The surface covered by the binder was a largely helical stretch near the C-terminus of a DNA-binding protein from Gammaproteobacteria, where leucine, isoleucine and methionine side chains lay among polar and charged ones. The binder, a 63-residue minibinder, laid two helices against it. All structures and all changes in binding described here were computed, and none was checked by measurement.

Target sequence: MNKKVLTIAKAAKQLGIGRKEIQQKIQSGALETFEGKVSLAELETVFPGATQMETSSIMEKMEFIKDNAYANRVQAAHIPDAYTLMGQVQKLRLEMKMAREEKMAHLRLITELTNSLREMQKSCDNNQKVLIGNLLQLIAKGSQKQL

Starting binder sequence: SPDEELLEALKAAFEFTINFARNTGSPANLALAGKIADLIIRLMPIVRRRIARERRRRRRRRQ

Structure prediction before any mutation:
Amino acid sequence: MNKKVLTIAKAAKQLGIGRKEIQQKIQSGALETFEGKVSLAELETVFPGATQMETSSIMEKMEFIKDNAYANRVQAAHIPDAYTLMGQVQKLRLEMKMAREEKMAHLRLITELTNSLREMQKSCDNNQKVLIGNLLQLIAKGSQKQL
Amino acid sequence: SPDEELLEALKAAFEFTINFARNTGSPANLALAGKIADLIIRLMPIVRRRIARERRRRRRRRQ
């Protein structure tokens, strides 16, 4: 395995590839990251452009979660003209309905995961059981407040 | 924010579950860690959009 890994910024600079293109490949799962870095060997395989879908490892999902700041882009403030505003109101209402349905689906997933965590808790020692219990409490409070 | 608190709790549960699965050699708990990670990844874009909207509503404190 090639041991040379680069941060996203360094990879973009060294290879002359836009950060946006690298981030898009990461978001699609085509380019795997580890600790916020990418392997040079994988960069050479993925660019110029064939998307290679490998099974994502849990470590790579963890690195994607850590790199969440790159997905938080400022939207361009582009105000549509009057004729498109009527269509946008209808589109926003549909998007809100879909967002509410996604929220309910996420609540169901959280409940399922909570039940699975309680099953894992049965196998833990006393200190670990307390830690899991605290995490379950925080998850329940967070899901009730927001979702 | 409350959305960030939920994501942080899920990240902590993921880290605990992955370490516990590794230490016990449990394929079921490794799969659980993966499902937690998938949920976190699905929730992050939603939380980010809410934070961006909240920042625009609260910009009067910064300006």

At the start, the binder's first helix covered the target from Met120 toward the C-terminus, while its second ran from the target's Met120 back to His106. Each trial made one or more swaps in the baseline, the best design up to that point, and was compared with it.

The first trial, N29M, was predicted to bring a large loss in complex formation. Asn29, in the binder's second helix, had rested against the target's Met120, and with methionine in its place no reliable binding arrangement emerged. Two methionines can pack well together, but this position may have needed a shorter or more polar side chain.

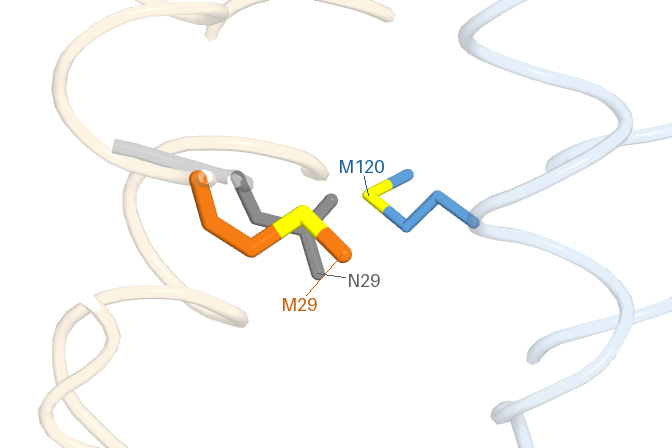
N29M beside the target's Met120, with the variant laid onto the earlier pose, the old side chain in gray, the new one in orange and target residues in blue. The close-ups each come from a single predicted structure, whose polar contacts are dashed; the text goes by what most predictions agree on, which may be fewer bonds.

For M44L, also in the second helix, the computed call was worse. Met44 had made no consistent contact with the target, yet the leucine variant could not be placed with confidence. The contacts did not explain the loss.

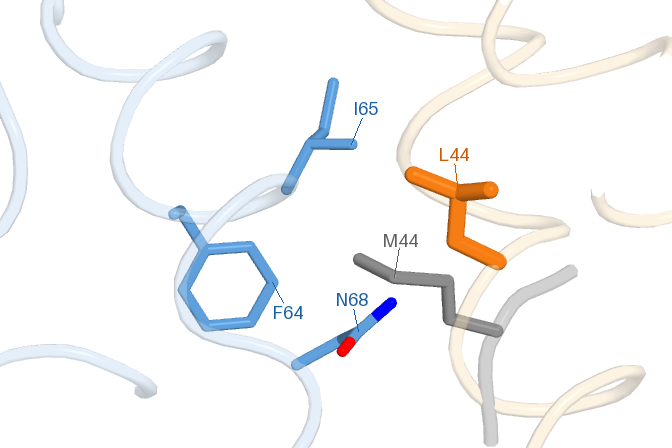
M44L, overlaid on the earlier pose, with the target's Phe64, Ile65 and Asn68.

At the same position, M44P was modelled as a probable impairment, again with an uncertain placement. Proline lacks the backbone amide hydrogen that a helix needs, but since leucine had also fared worse, helix disruption could be only part of the explanation.

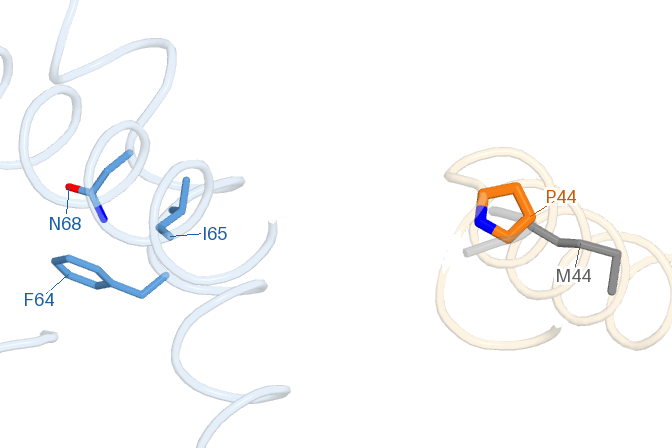
M44P with the target's Phe64, Ile65 and Asn68.

With L6G, predicted binding fell far below the baseline. Leu6, in the binder's first helix, had packed against the target's Ile139 and Gly142, and the glycine variant had no well-defined pose. Glycine removes the side chain and makes a helix more flexible, and either effect could have loosened this end of the interface.

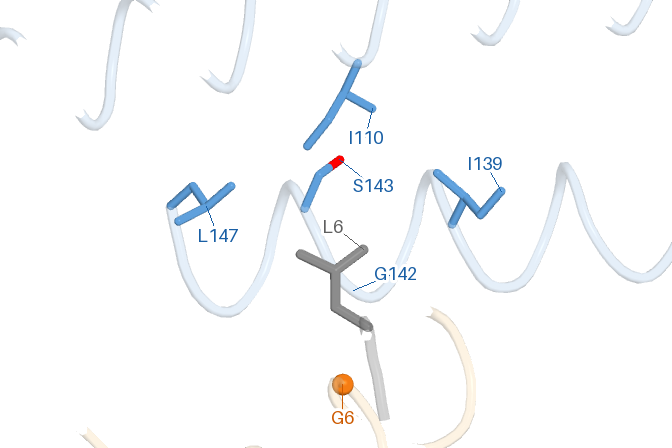
L6G, overlaid on the earlier pose, with target residues including Ile139 and Gly142.

The expected consequence of L43I was a gain. Like the leucine before it, isoleucine at this second-helix position lay against the target's His106, and the binder's Ile46 now reached that histidine too. The two side chains are the same size but branch differently, so a small adjustment in packing was a plausible cause. L43I entered the baseline.

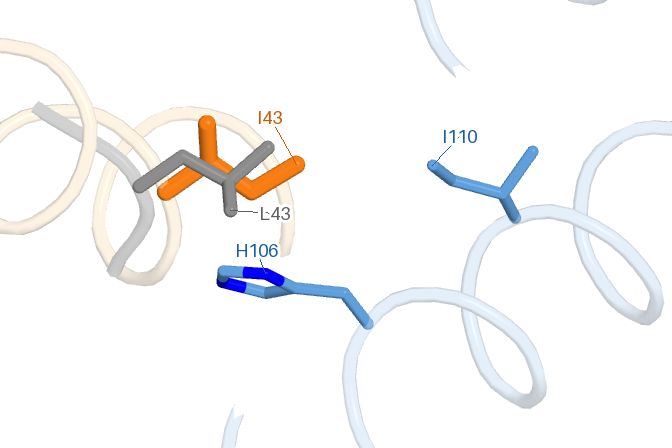
L43I with the target's His106 and Ile110.

One helical turn away, L39T was predicted to be worse. The binder's Leu39 had covered the target's Leu109, Ile110 and Leu113, whereas threonine reached only Leu113, and the pose shifted. A short side chain bearing a hydroxyl was probably a poor cover for this hydrophobic patch.

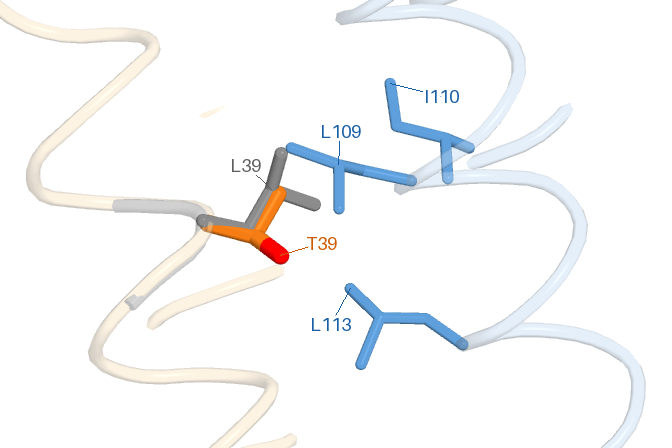
L39T with the target's Leu109, Ile110 and Leu113, the old binder laid onto the new pose.

L32W came out of the modelling as a probable improvement. Leu32, in the second helix, had touched the target's Ser116, Leu117 and Met120; tryptophan exchanged Leu117 for Glu119, and the binder shifted. Its Asn29 now formed a hydrogen bond to the target's Ser123, and its Ala13 and Phe16 met Leu135. In return, the binder's Leu10, Phe16 and Thr17 gave up contacts with Ile139, Cys124 and Met120, respectively. The benefit may have come from this repositioning more than from the ring itself. The swap was kept.

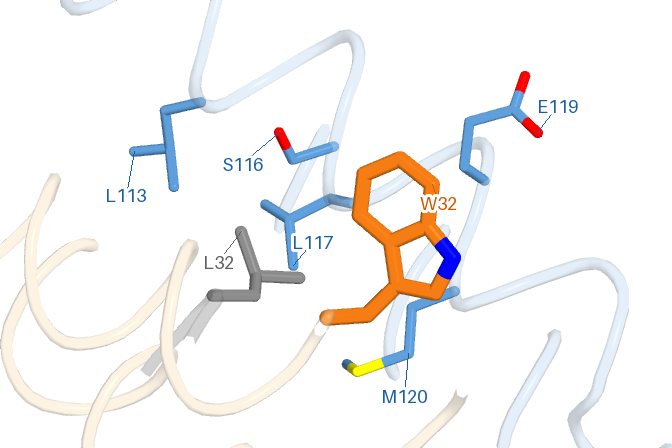
L32W with the target's Leu113, Ser116, Leu117, Glu119 and Met120.

N29F sent predicted binding sharply down. Phenylalanine could rest on the target's Ser123 but could not reproduce the asparagine's hydrogen bond. The pose moved, separating the binder's Ala13 and Phe16 from the target's Leu135, and its Lys35 from Glu112. Together with N29M, this suggested that position 29 favored a compact polar residue over a larger hydrophobic one.

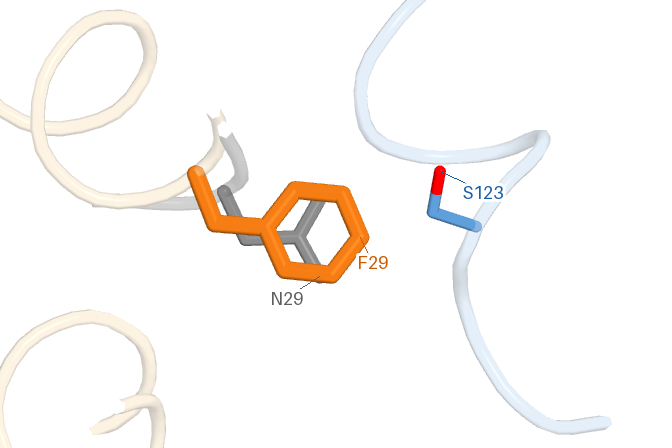
N29F with the target's Ser123.

Made together in the first helix, A9V and F20M gave a large computed loss. The binder's Ala9 had sat against the target's Leu138 and Ile139, and its Phe20 against Met120, Cys124 and Gln128, but the variant had no dependable placement. Valine may have crowded a tight spot, or methionine may have been a poor substitute for the flat ring. The trial could not separate the two.

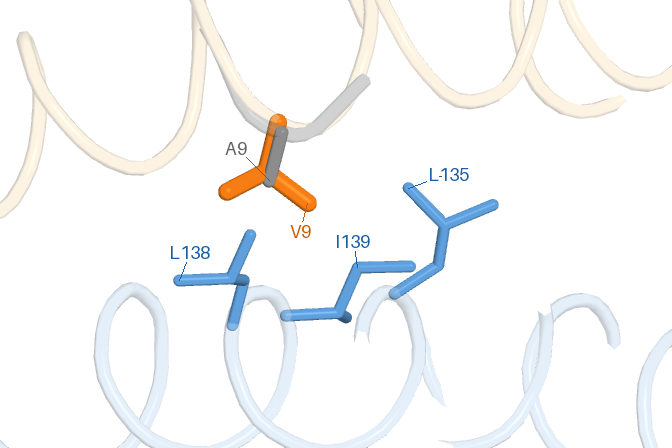
A9V, overlaid on the earlier pose, with the target's Leu135, Leu138 and Ile139.

For E5I, the predicted verdict was better. Glu5, early in the first helix, had no lasting contact, whereas isoleucine packed against the target's Leu138 and Gly142, and the binder's Pro2 also reached Gly142. Elsewhere, the binder's Ala13 and Phe16 left Leu135, and its Phe20 left Gln128. Extending the hydrophobic face at this end apparently outweighed those losses, and E5I was carried forward.

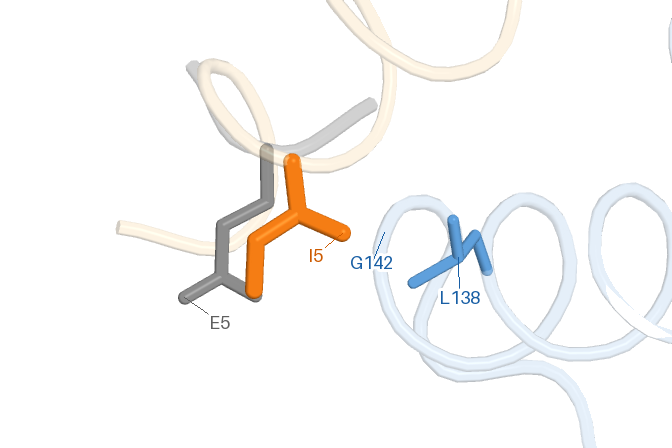
E5I with the target's Leu138 and Gly142.

T17A was modelled as a probable wash. Thr17, in the binder's first helix, had by now only grazed the target's Met120, and alanine made no regular contact. There seemed to be little to lose here, and the baseline stayed as it was.

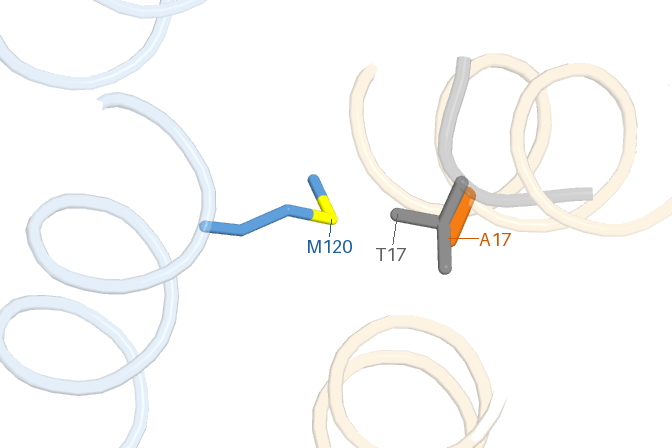
T17A with the target's Met120.

The second-helix pair I36V and I43L left predicted binding about level with the baseline. Valine kept the contacts of Ile36 with the target's Ser116 and Leu117 but lost Leu113 and Met120. Ile43 now lay on the target's Leu109, Ile110 and Leu113, and restoring leucine exchanged Leu113 for His106. The binder's Arg53 gained a salt bridge to Glu102, while its Arg50 went from hydrogen bonding with His106 to packing against it. Gains and losses may have cancelled, and neither swap was adopted from this trial.

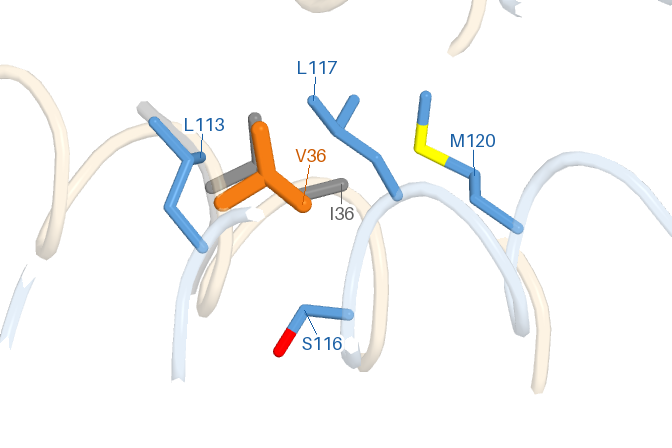
I36V with the target's Leu113, Ser116, Leu117 and Met120.

L39W was expected to cost a great deal in complex formation. In the current baseline, the binder's Leu39 lay against the target's Glu112 and Leu113, and with tryptophan no convincing pose was found. Threonine had seemed too small or too polar here, and the indole ring was probably too bulky.

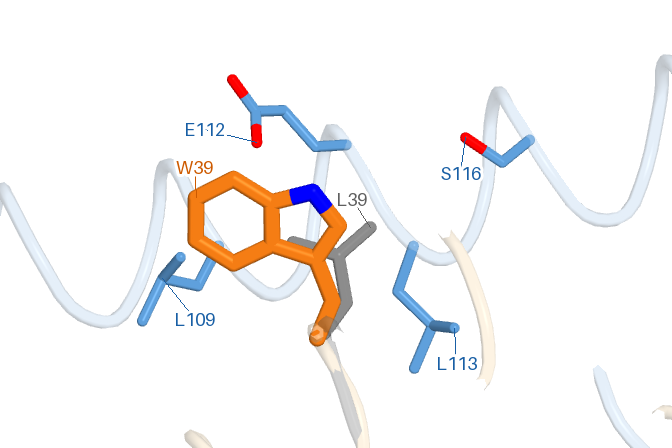
L39W, overlaid on the earlier pose, with the target's Leu109, Glu112, Leu113 and Ser116.

When I36V was combined with V47T, the computed call was better. Val36 again touched only the target's Ser116 and Leu117. Farther along the second helix, Val47 had merely brushed the target's His106, whereas threonine, similar in shape but carrying a hydroxyl, formed a hydrogen bond to it as the binder's Arg50 lost its own. The binder's Ile46 reached Glu102, and its Ala13 and Phe16 returned to Leu135. The new hydrogen bond was a plausible contributor, but neither swap was tested alone. Both joined the baseline.

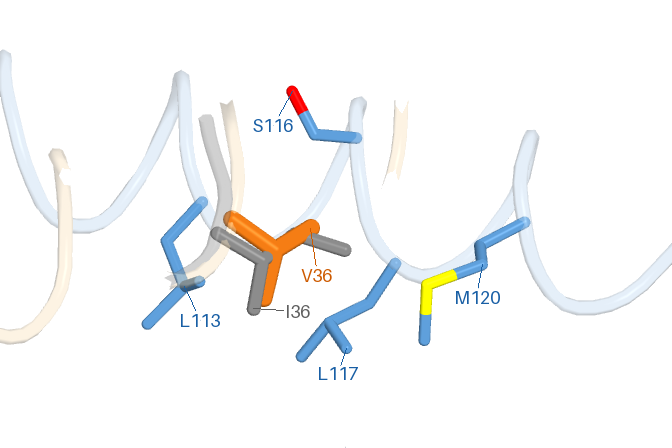
I36V, from its pairing with V47T, with the target's Leu113, Ser116, Leu117 and Met120.

L39I made little apparent difference to predicted affinity. Isoleucine preserved the leucine's contacts with the target's Glu112 and Leu113 and added Leu109, consistent with a position suited to an aliphatic side chain of this size. The baseline retained leucine.

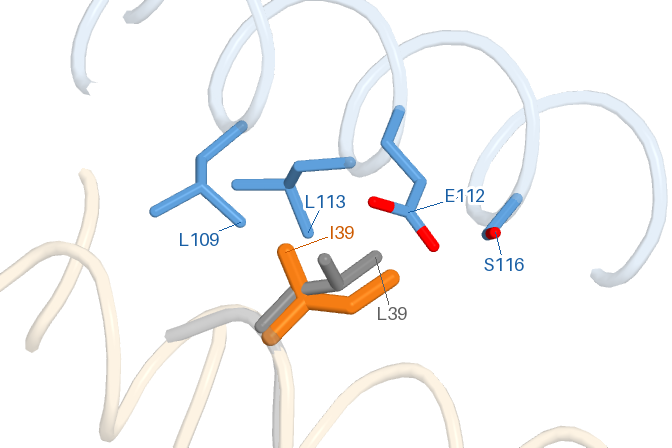
L39I with the target's Leu109, Glu112, Leu113 and Ser116.

With A12Q, modelled binding stayed roughly flat. Ala12, in the first helix, had made only glancing contact with the target's Leu135, and glutamine just skimmed Leu135 and Leu138. The position probably lay at the rim of the interface, with room for a longer polar side chain. The swap was not kept.

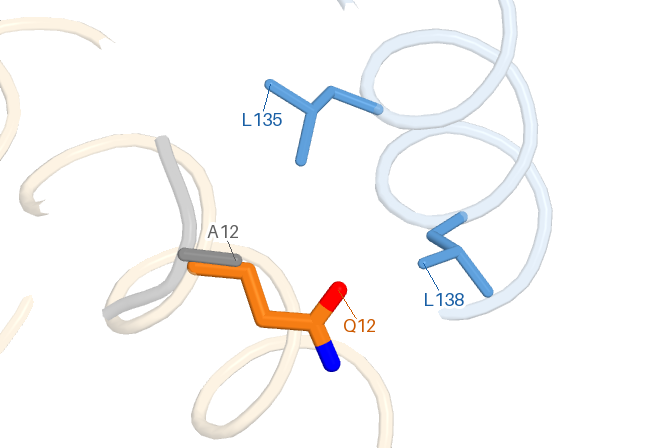
A12Q with the target's Leu135 and Leu138.

W32G had almost no predicted effect on complex formation. The binder's Trp32 had packed against the target's Ser116, Glu119 and Met120, and glycine kept none of these contacts, so the contacts did not account for the result. Although L32W had helped earlier, the ring appeared dispensable in this later design, perhaps because other residues now held the pose. Tryptophan stayed in the baseline.

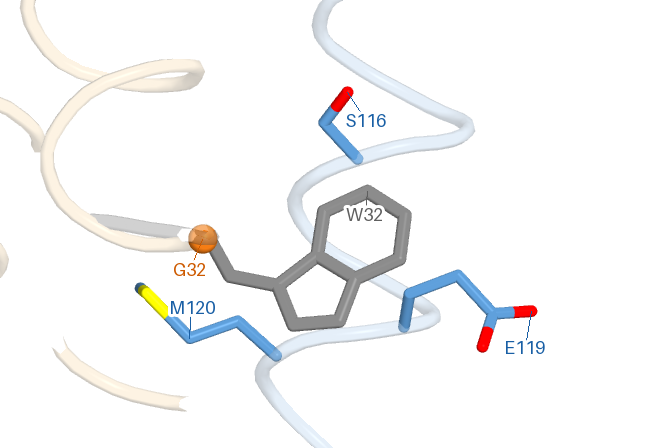
W32G with the target's Ser116, Glu119 and Met120.

For D3L, the computed call was no real difference. Asp3, at the start of the first helix, had lightly touched the target's His106 and Gly142, and leucine added only a faint contact with Gln146. The binder's Arg50 regained its hydrogen bond to His106 but came near the like-charged Lys103, while its Ala13 and Phe16 lost Leu135. Added hydrophobicity seemed to offer little without close packing, and the swap was not adopted.

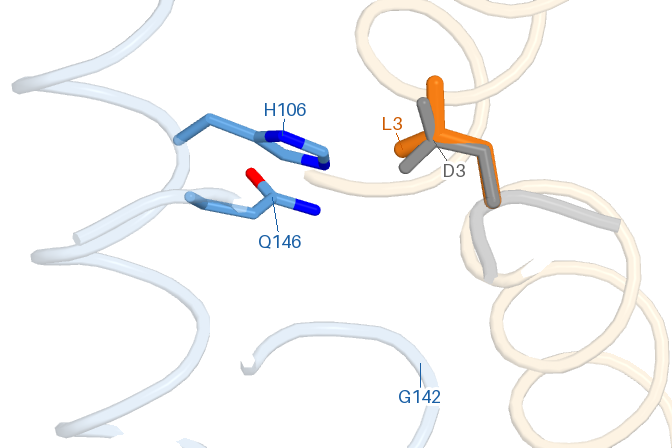
D3L with the target's His106, Gly142 and Gln146.

The best design therefore carried E5I, L32W, I36V, L43I and V47T. It was predicted to bind far better than the starting design, and its interface was modelled with confidence.

Final binder sequence: SPDEILLEALKAAFEFTINFARNTGSPANLAWAGKVADLIIRIMPITRRRIARERRRRRRRRQ

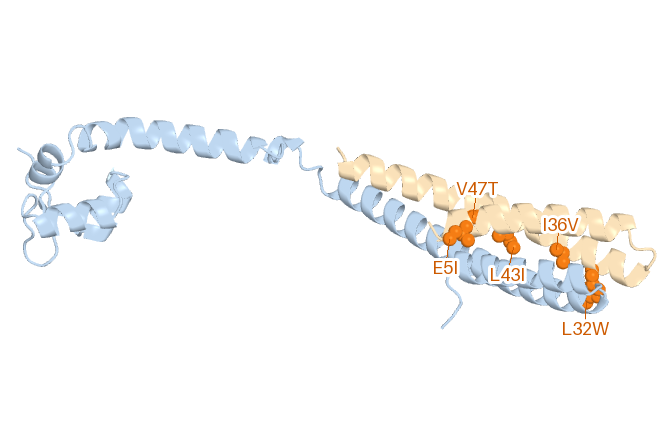
The final complex, with the target in pale blue, the binder in pale orange and side chains that differ from the start as orange spheres.

Taken together, the predictions favored a hydrophobic face on each binder helix, with polar partners at particular points. On the first helix, Ile5, Leu6 and Ala9 covered the target from Leu138 to Gly142, while Phe16 and Phe20 lay on the surface between Met120 and Leu135. On the second, Val36, Leu39, Ile40 and Ile43 covered the strip from the target's Leu109 to Leu117, with leucine or isoleucine suiting position 39. The favored polar residues were the binder's Asn29, hydrogen bonded to Ser123, and possibly Thr47, hydrogen bonded to His106. The binder's Arg49 and Arg53 formed salt bridges with Glu102, though neither was varied.

The predictions argued against methionine or phenylalanine at binder position 29, glycine at 6, threonine or tryptophan at 39, leucine or proline in place of Met44, and the combination of A9V with F20M. Positions 3, 12 and 17, and in the later design 32, tolerated the swaps tried. Above all, the models favored medium-sized aliphatic side chains fitted closely to the target's hydrophobic patches, with a small polar residue kept beside its Ser123.